# Shaping an antibody Fv against a RidA family protein

The target is a RidA family protein from Pseudomonadota.

Target sequence: MQIERYETGKRMSQAVTCGGFVFLAGQVAVDAPGASIREQTTNILTRITRLLDGVGSNPTRILSATIWLADMSAFEDMNAVWDDWVPSGHAPARATVEARLAAPQYSVEIGIIAAVGN

Starting Fv, numbered sequentially along each chain: VH: QVQLVESGGGVVRPGRSLRLSCAASGFTFSNYAMNWVRQAPGKGLEWVAYISGSGISKYYRDSVKGRFTISRDDSKNTLYLQMNSLRTEDTAVYYCAREPRLAKENKKGDDLHSVWGLGTTVTVSS VL: DIVMTQSPLSLSVTPGEPASISCRSSQSFLEDYIILTVDWYLQKPGHSPQLLIYLTSNRASGVPDRFSGSGSGTEYTLKISRVEAEDVGVYYCMQHLAAPLTFGQGTKLEIK

Co-folded model of the target and the binder:
């Protein structure tokens, strides 16, 4: 199986493909730190869209989504953005949990596994 | 080689519509997301709209939402921008631009940078 | 949005002399996790933008080796080791890490 790594830094790659799957690094709102949960979620989902496109995938091909919230009280506001973004009829297997994130300016993080190729 | 050619620009009055086209050649059009970028006279570059390679995802700058529609026809290798309810502030040269693919570890290549067309001029004046 | 701020906005250079243009991003990125890269364009008078540098430091095909790009984190630099008359125009930095694509304000380079 061929492993391809994309947008690789010292500790992580933003995307890794193998075996017909793409694994995205957990996405945080890198250009909206400290913003509202709705703005951070919008930022993250736009980043996910562009990362998937950049490896030949798209949001209809998402298999698994994990959402970490710094505070579960943000659940409804996060879902409002998510529900508008997710393609009709293609909701992924999704889990949402509360967790202390790696940096305090981030209120949400989203991990994605998607299908790539045919 | 890789080429993008815009057309459909012109002079129109406020409130009217124009449709811009961008003909692509020299690459597999369906593999790339595409952007429209504009430049008002004497001003800098300003992003307008994005469409993903699949065509599923579209994004717009706030000032054009509800008025402009980006679309693509992969069978014709053509990108479109439908511009409705034009305003004088939409006056600009409009460029289509091919979005780069993601950079693989330790790789360089022509698909890792943007490709731009020659532009088409839109003038909105009363 | 990631704001890209260029300096200087205008440069007047004697032919054969070096020039340097900087571009700073509004966001501090976690470089160990996410790498911002910057592309550089030259727009010659009356022409569309032409790519000079992509992924911060790679010269595009046909770009003379007097052009170089560098940078990391929030600070990025385009250097011209010896300015020539054909280098006149407006230089833009651009990022495409985050949507929307954003550009610096432009740096106009003129010959003294």
């Amino acid at each position: 199986m061929q492993i391809e790594r994309y947008e690789t830094g010292k500790r992580m790659s933003q995307a890794v493909t193998c075996g017909g799957f793409v694994f995205l690094a957990g996405q945080v709102a890198v250009d909206a730190p400290g913003a509202s949960i709705r703005e951070q979620t919008t930022n993250i989902l736009t980043r996910i869209t562009r990362l998937l496109d950049g490896v030949g995938s798209n949001p209809t091909r998402i298999l698994s989504a994990t959402i970490w919230l710094a505070d579960m009280s943000a659940f409804e506001d996060m879902n409002a953005v998510w529900d508008d973004w997710v393609p009709s009829g293609h909701a992924p297997a999704r889990a949402t949990v509360e967790a202390r994130l790696a940096a305090p300016q981030y209120s949400v993080e989203i991990g994605i596994i998607a299908a790539v190729g045919n | 080689q890789v080429q993008l050619v815009e057309s459909g620009g012109g002079v129109v009055r406020p409130g009217r519509s124009l449709r811009l086209s961008c003909a692509a050649s020299g690459f597999t059009f369906s593999n790339y997301a595409m952007n429209w970028v504009r430049q008002a006279p004497g001003k800098g570059l300003e992003w307008v709209a994005y469409i993903s390679g699949s065509g599923i995802s579209k994004y717009y700058r706030d000032s054009v939402k509800g008025r402009f529609t980006i679309s693509r026809d992969d069978s014709k290798n053509t990108l479109y921008l439908q511009m409705n309810s034009l305003r004088t502030e939409d006056t600009a040269v409009y460029y289509c631009a091919r979005e780069p693919r993601l950079a693989k570890e330790n790789k360089k290549g022509d698909d890792l940078h943007s490709v731009w067309g020659l532009g088409t001029t839109v003038t909105v004046s009363s | 949005d990631i704001v890209m701020t260029q300096s200087p906005l205008s440069l007047s250079v004697t032919p054969g002399e070096p020039a340097s243009i900087s571009c700073r991003s509004s966001q501090s990125f976690l470089e160990d996790y996410i790498i911002l890269t910057v592309d550089w364009y030259l727009q010659k008078p009356g022409h569309s933008p032409q790519l000079l540098i992509y992924l911060t430091s790679n010269r595009a095909s046909g770009v003379p080796d007097r052009f170089s790009g560098s940078g990391s984190g929030t600070e990025y630099t385009l250097k011209i080791s010896r300015v020539e008359a054909e280098d006149v125009g407006v230089y833009y930095c651009m990022q495409h890490l985050a949507a929307p694509l954003t550009f610096g304000q432009g740096t106009k380079l003129e010959i003294k």

All structures, and all judgments of whether a swap helps, harms or preserves binding, come from computation rather than measurement.

## 1. Heavy Y50V/K104R

Problem: What happens with heavy Y50V/K104R, in CDR-H2 and CDR-H3?

Solution: Predicted binding is essentially unchanged, so the starting design remains the reference, the best design so far. Heavy Val50 gives up the tyrosine's contact with target Arg50. Heavy Arg104, positive like the lysine it replaces, keeps the salt bridge to target Glu4 and the contact with target Tyr6, which may explain why it is tolerated.

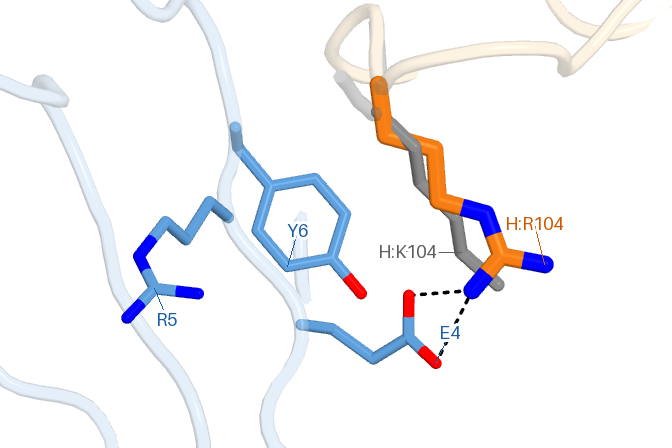
Heavy K104R, with the old side chain gray, the new one orange, and target Glu4, Arg5 and Tyr6 blue. Only one of the repeated predictions is pictured each time, with dashes for its possible hydrogen bonds; the text counts only contacts that most of the models share.

## 2. Light Y33F/P100T

Problem: How does light Y33F/P100T, in CDR-L1 and CDR-L3, compare with the reference?

Solution: It is predicted to bind better and becomes the reference. Light Phe33 retains the backbone hydrogen bond to target Gln14 and now nestles against target Val28, Ala102, Ala103 and Tyr106. Dropping the hydroxyl plausibly suits this largely nonpolar patch. Light position 100 has no lasting contact before or after, but neighboring Ala99 gains contacts with target Thr46 and Arg50, so either swap could contribute.

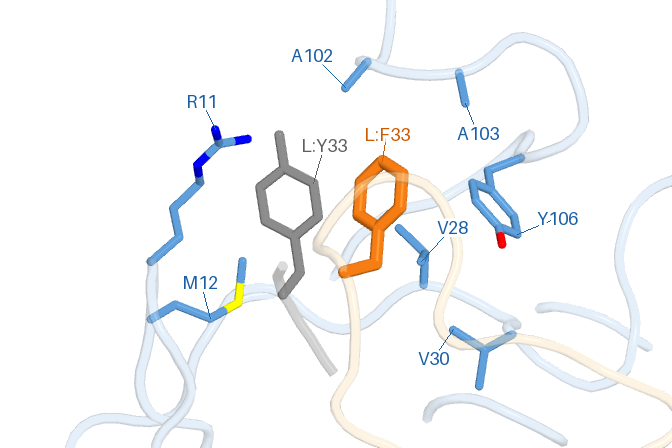
Light Y33F beside target Val28, Ala102, Ala103 and Tyr106.

## 3. Heavy E99W/light A99Q

Problem: Heavy E99W/light A99Q alters both CDR3 loops. What follows?

Solution: The modelled interaction gets much weaker, and the reference stands. Heavy Trp99 loses the glutamate's salt bridge to target Arg50 and finds no other stable contact. Light Gln99 still meets target Thr46 but lacks the alanine's backbone hydrogen bond to target Arg50. The lost bonds, the added bulk or both could be responsible.

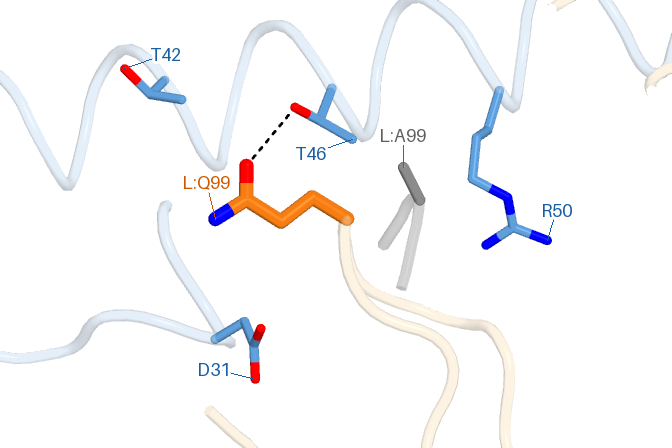
Light A99Q with target Asp31, Thr42, Thr46 and Arg50.

## 4. Light H96L/L101D

Problem: What is the effect of light H96L/L101D, both in CDR-L3?

Solution: Predicted binding is improved, and both swaps enter the reference. Each old residue only grazes target Arg50. Light Leu96 makes no lasting contact, whereas light Asp101 forms a salt bridge with that arginine. The charge pairing may help, although the backbones of heavy Ala33 and Ala103 also gain hydrogen bonds, to target Asp53 and Glu7 respectively.

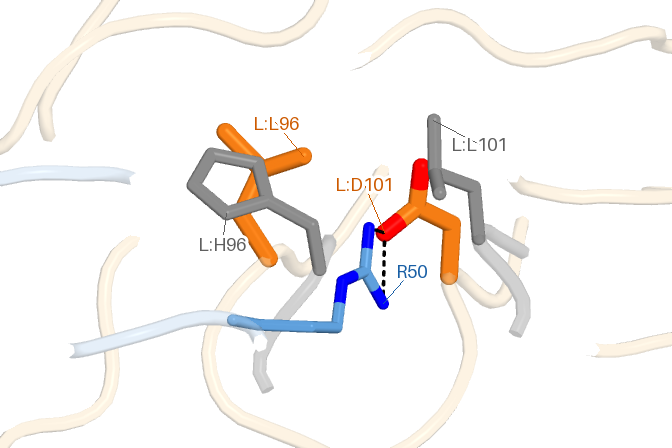
Light H96L/L101D around target Arg50.

## 5. Heavy S57L/A103I/E105W/light D32W

Problem: How does the Fv respond to heavy S57L/A103I/E105W/light D32W, spanning CDR-H2, CDR-H3 and CDR-L1?

Solution: It is predicted to bind far worse, and the swaps are dropped. The variant cannot be placed reliably on the target, so its contacts are unknown. In the reference, heavy Ser57 is peripheral, heavy Ala103 and Glu105 pair backbone to backbone with target Glu7 and Arg5, and light Asp32 forms a salt bridge with target Arg11. Tryptophan cannot keep that bridge, but no single swap can be blamed.

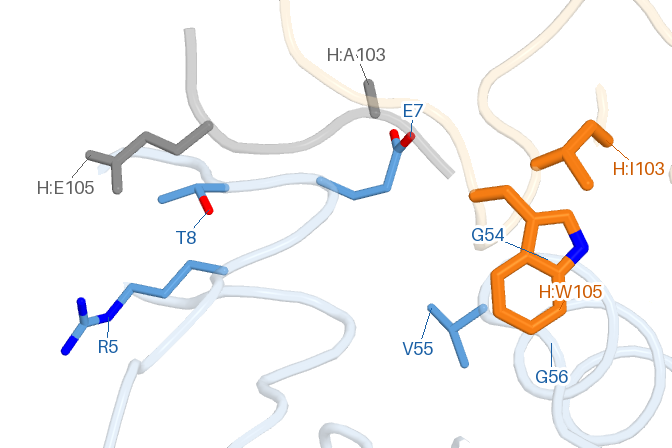
Heavy A103I/E105W, laid onto the reference pose, near target Arg5, Glu7 and Thr8.

## 6. Heavy Y59K/light I35L

Problem: What does heavy Y59K/light I35L, in CDR-H2 and CDR-L1, do?

Solution: Predicted binding is greatly reduced, leaving the reference in place. Heavy Tyr59 lies against target Thr46 and Thr49 and hydrogen-bonds to target Thr49 and Trp85. Lysine merely brushes target Thr42 and Thr46. The light-chain swap shifts contact from target Thr8 and Gly9 to Glu7 and Thr8. Losing the tyrosine's ring and hydroxyl seems the likelier cause.

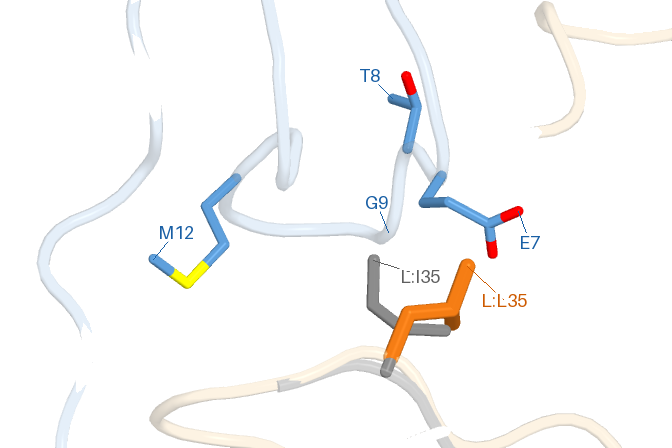
Light I35L alongside target Glu7, Thr8, Gly9 and Met12.

## 7. Heavy E105Y/S114T/light A98L/D101L

Problem: How does heavy E105Y/S114T/light A98L/D101L, across both CDR3 loops, fare?

Solution: The modelled interaction gets stronger, making this variant the reference. Light Leu98 keeps the alanine's contact with target Asp31 and also reaches target Asn43 and Arg47. Heavy Tyr105 preserves the backbone bond to target Arg5 and the contact with target Thr8, while heavy position 114 stays off the interface.

Light position 101 returns to leucine, and target Arg50 loses its salt bridges to both that position and heavy Glu99, bonding instead to the backbone of light Leu96. Those bridges therefore appear dispensable here, perhaps offset by the wider packing of light Leu98.

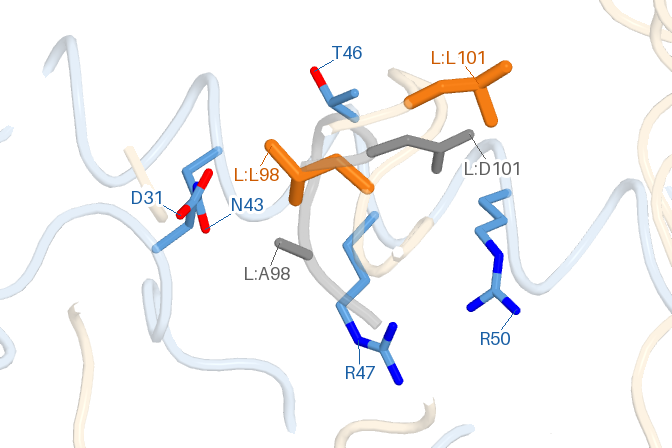
Light A98L/D101L with target Asp31, Asn43, Arg47 and Arg50.

## 8. Heavy Y59R/light I35V

Problem: What results from heavy Y59R/light I35V, in CDR-H2 and CDR-L1?

Solution: This variant is predicted to bind worse and is set aside. Heavy Arg59 hydrogen-bonds to target Thr46 but reproduces neither the tyrosine's packing nor its bonds to target Thr49 and Trp85. Light Val35, shorter than isoleucine, scarcely reaches target Gly9. Both swaps may loosen the fit.

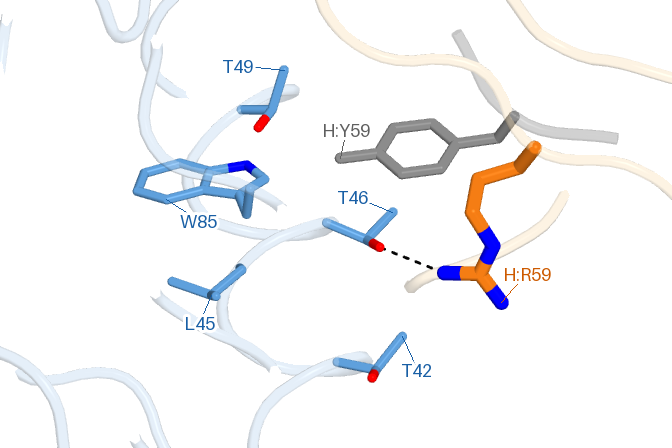
Heavy Y59R facing target Thr46, Thr49 and Trp85.

## 9. Heavy R101Y/light E31L/F33M/L97D

Problem: Heavy R101Y/light E31L/F33M/L97D changes CDR-H3, CDR-L1 and CDR-L3. What is expected?

Solution: Predicted binding falls sharply, and the reference is retained. No trustworthy binding arrangement emerges, so only the old contacts offer clues. Heavy Arg101 rests on target Val55, light Glu31 is marginal, light Phe33 occupies its nonpolar patch, and light Leu97 lies against target Val30 and Arg47. Removing the phenyl ring and replacing that leucine with an acid could both disturb hydrophobic packing.

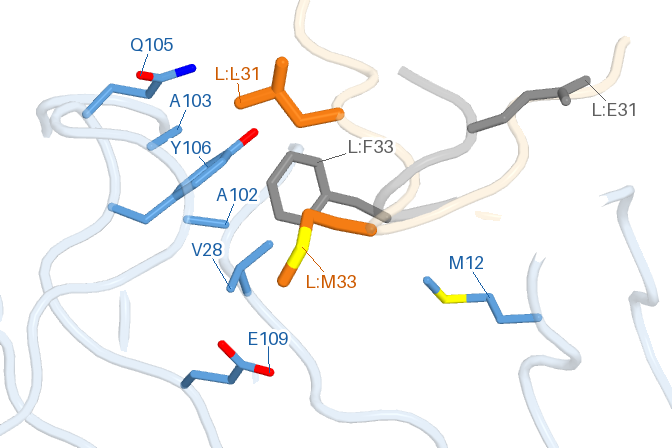
Light E31L/F33M near target Met12, Val28, Ala102, Ala103 and Tyr106.

## 10. Light F29M/E31Q/I34W/L98E

Problem: How does light F29M/E31Q/I34W/L98E, in CDR-L1 and CDR-L3, compare?

Solution: The modelled interaction is far weaker, so nothing carries forward. Light Met29 and Trp34 both lose their predecessors' contact with target Val30, and light Gln31 holds no contact. Light Glu98 gains a backbone bond to target Arg50 but brings its negative charge close to target Asp31. Charge repulsion and lost nonpolar packing are both plausible causes.

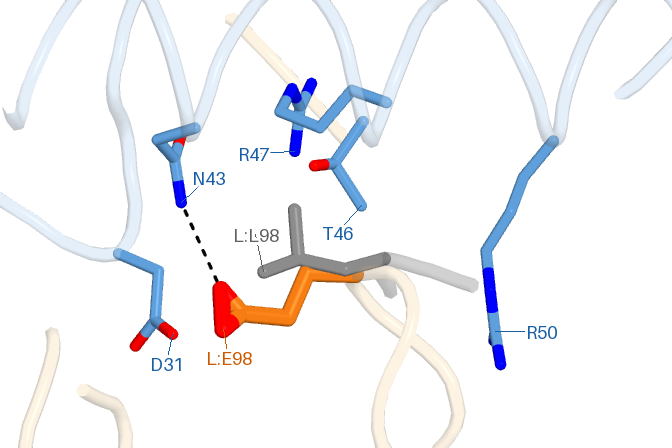
Light L98E among target Asp31, Asn43, Arg47 and Arg50.

## 11. Heavy L102V/K104E/light D32R/L97Y

Problem: What happens with heavy L102V/K104E/light D32R/L97Y, in CDR-H3, CDR-L1 and CDR-L3?

Solution: The Fv is predicted to bind much worse, and the reference holds. Its placement is too uncertain to read new contacts. In the reference, heavy Lys104 sits by target Glu4 and light Asp32 pairs with target Arg11, so both charge reversals could cause repulsion. The other swaps reshape well-packed leucines: heavy Leu102 against target Tyr6, Leu51, Gly54 and Val55, and light Leu97 against target Val30 and Arg47.

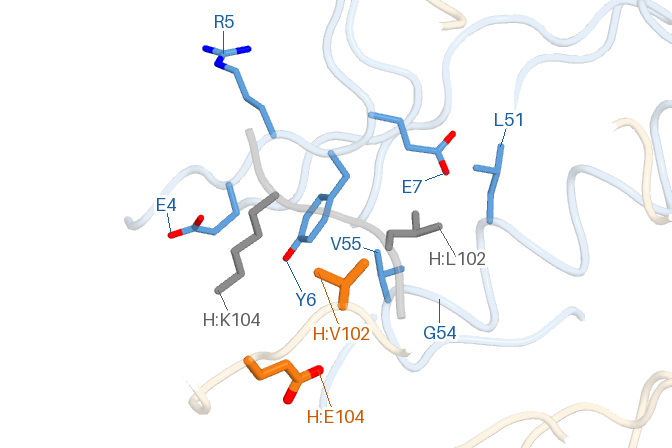
Heavy L102V/K104E, laid onto the reference pose, with target Glu4, Tyr6, Leu51 and Val55.

## 12. Heavy L102F/light F33Q

Problem: What is the outcome of heavy L102F/light F33Q, in CDR-H3 and CDR-L1?

Solution: Predicted binding is strongly reduced, and neither swap is kept. Heavy Phe102 stays in the leucine's site but loses contact with target Val55 and the backbone bond to target Gly54. Light Gln33 keeps its backbone bond to target Gln14, yet trades the phenylalanine's whole patch for target Met12. A polar amide probably suits that patch poorly, though the two effects cannot be separated.

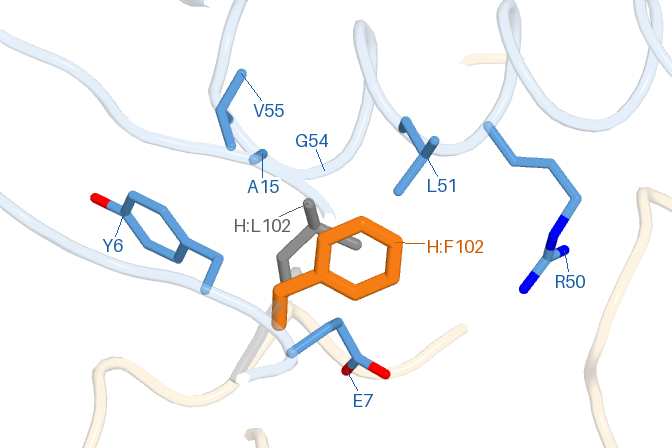
Heavy L102F amid target Tyr6, Leu51, Gly54 and Val55.

## 13. Heavy Y59V/A103M

Problem: How does heavy Y59V/A103M, in CDR-H2 and CDR-H3, fare?

Solution: A much weaker modelled interaction leaves the reference unchanged. Heavy Met103 maintains the alanine's backbone bond to target Glu7. Heavy Val59 still touches target Thr46 but loses target Thr49 and Trp85. Valine is short and has no hydroxyl, so the missing tyrosine is again the likelier explanation.

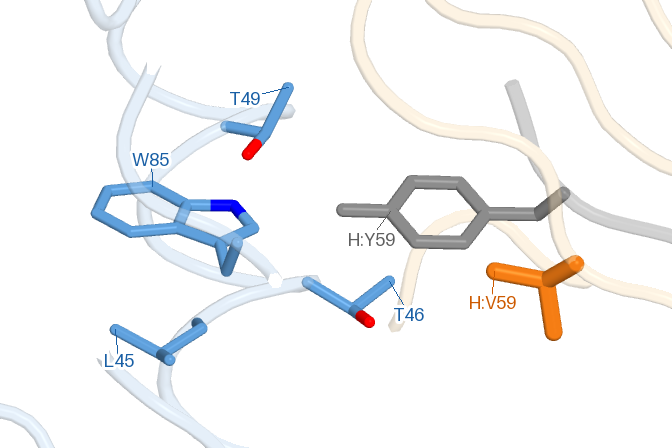
Heavy Y59V beside target Leu45, Thr46, Thr49 and Trp85.

## 14. Heavy A33H/G53F

Problem: What does heavy A33H/G53F, in CDR-H1 and CDR-H2, do?

Solution: This variant is predicted to bind far worse and is discarded. It yields no dependable model of the complex. In the reference, heavy Ala33 just reaches target Asp53, which hydrogen-bonds to the backbone of heavy Gly53. Larger side chains may not fit this close approach.

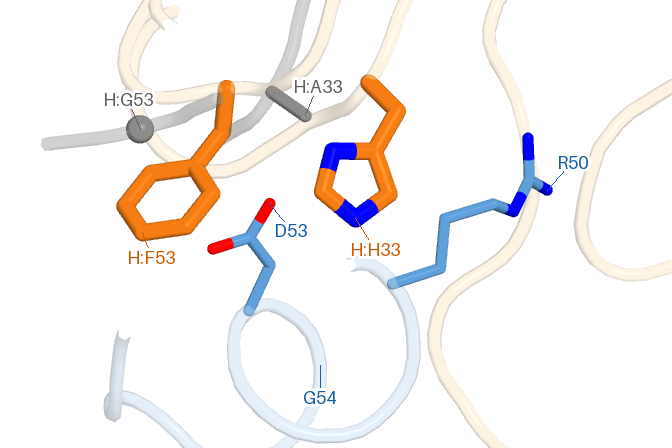
Heavy A33H/G53F near target Arg50, Asp53 and Gly54.

## The resulting design and what the target favors

Variant 7 is the best overall and is predicted to bind far better than the starting Fv, with a confidently modelled interface. It carries heavy E105Y/S114T and light Y33F/H96L/A98L/P100T.

Final sequence: VH: QVQLVESGGGVVRPGRSLRLSCAASGFTFSNYAMNWVRQAPGKGLEWVAYISGSGISKYYRDSVKGRFTISRDDSKNTLYLQMNSLRTEDTAVYYCAREPRLAKYNKKGDDLHTVWGLGTTVTVSS VL: DIVMTQSPLSLSVTPGEPASISCRSSQSFLEDFIILTVDWYLQKPGHSPQLLIYLTSNRASGVPDRFSGSGSGTEYTLKISRVEAEDVGVYYCMQLLLATLTFGQGTKLEIK

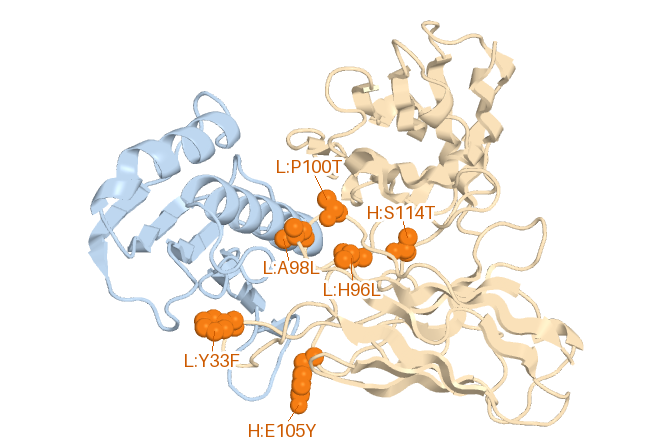
The whole final complex, with the target pale blue, the binder pale orange and side chains that differ from the start as orange spheres.

Because every variant combines swaps, preferences at single positions are inferences. On the heavy chain, the predictions favor Tyr59, whose ring and hydroxyl engage target Thr46, Thr49 and Trp85, and Leu102 in the nonpolar site by target Tyr6 and Leu51. They also favor small residues at heavy positions 33 and 53, lysine or arginine at heavy 104, and CDR-H3 backbone pairing with target Arg5 and Glu7.

On the light chain, they favor Phe33 against the patch around target Val28 and Tyr106, and Asp32 opposite target Arg11. Hydrophobic light Phe29, Ile34 and Leu97 cover target Val30, while light Leu98 reaches target Asn43 and Arg47. A salt bridge to target Arg50 appears optional.

The predictions argue against replacing heavy Tyr59, adding bulk at heavy 33 and 53 or at position 99 of either chain, putting polar side chains on the nonpolar patches, and placing like charges beside target Glu4, Arg11 or Asp31.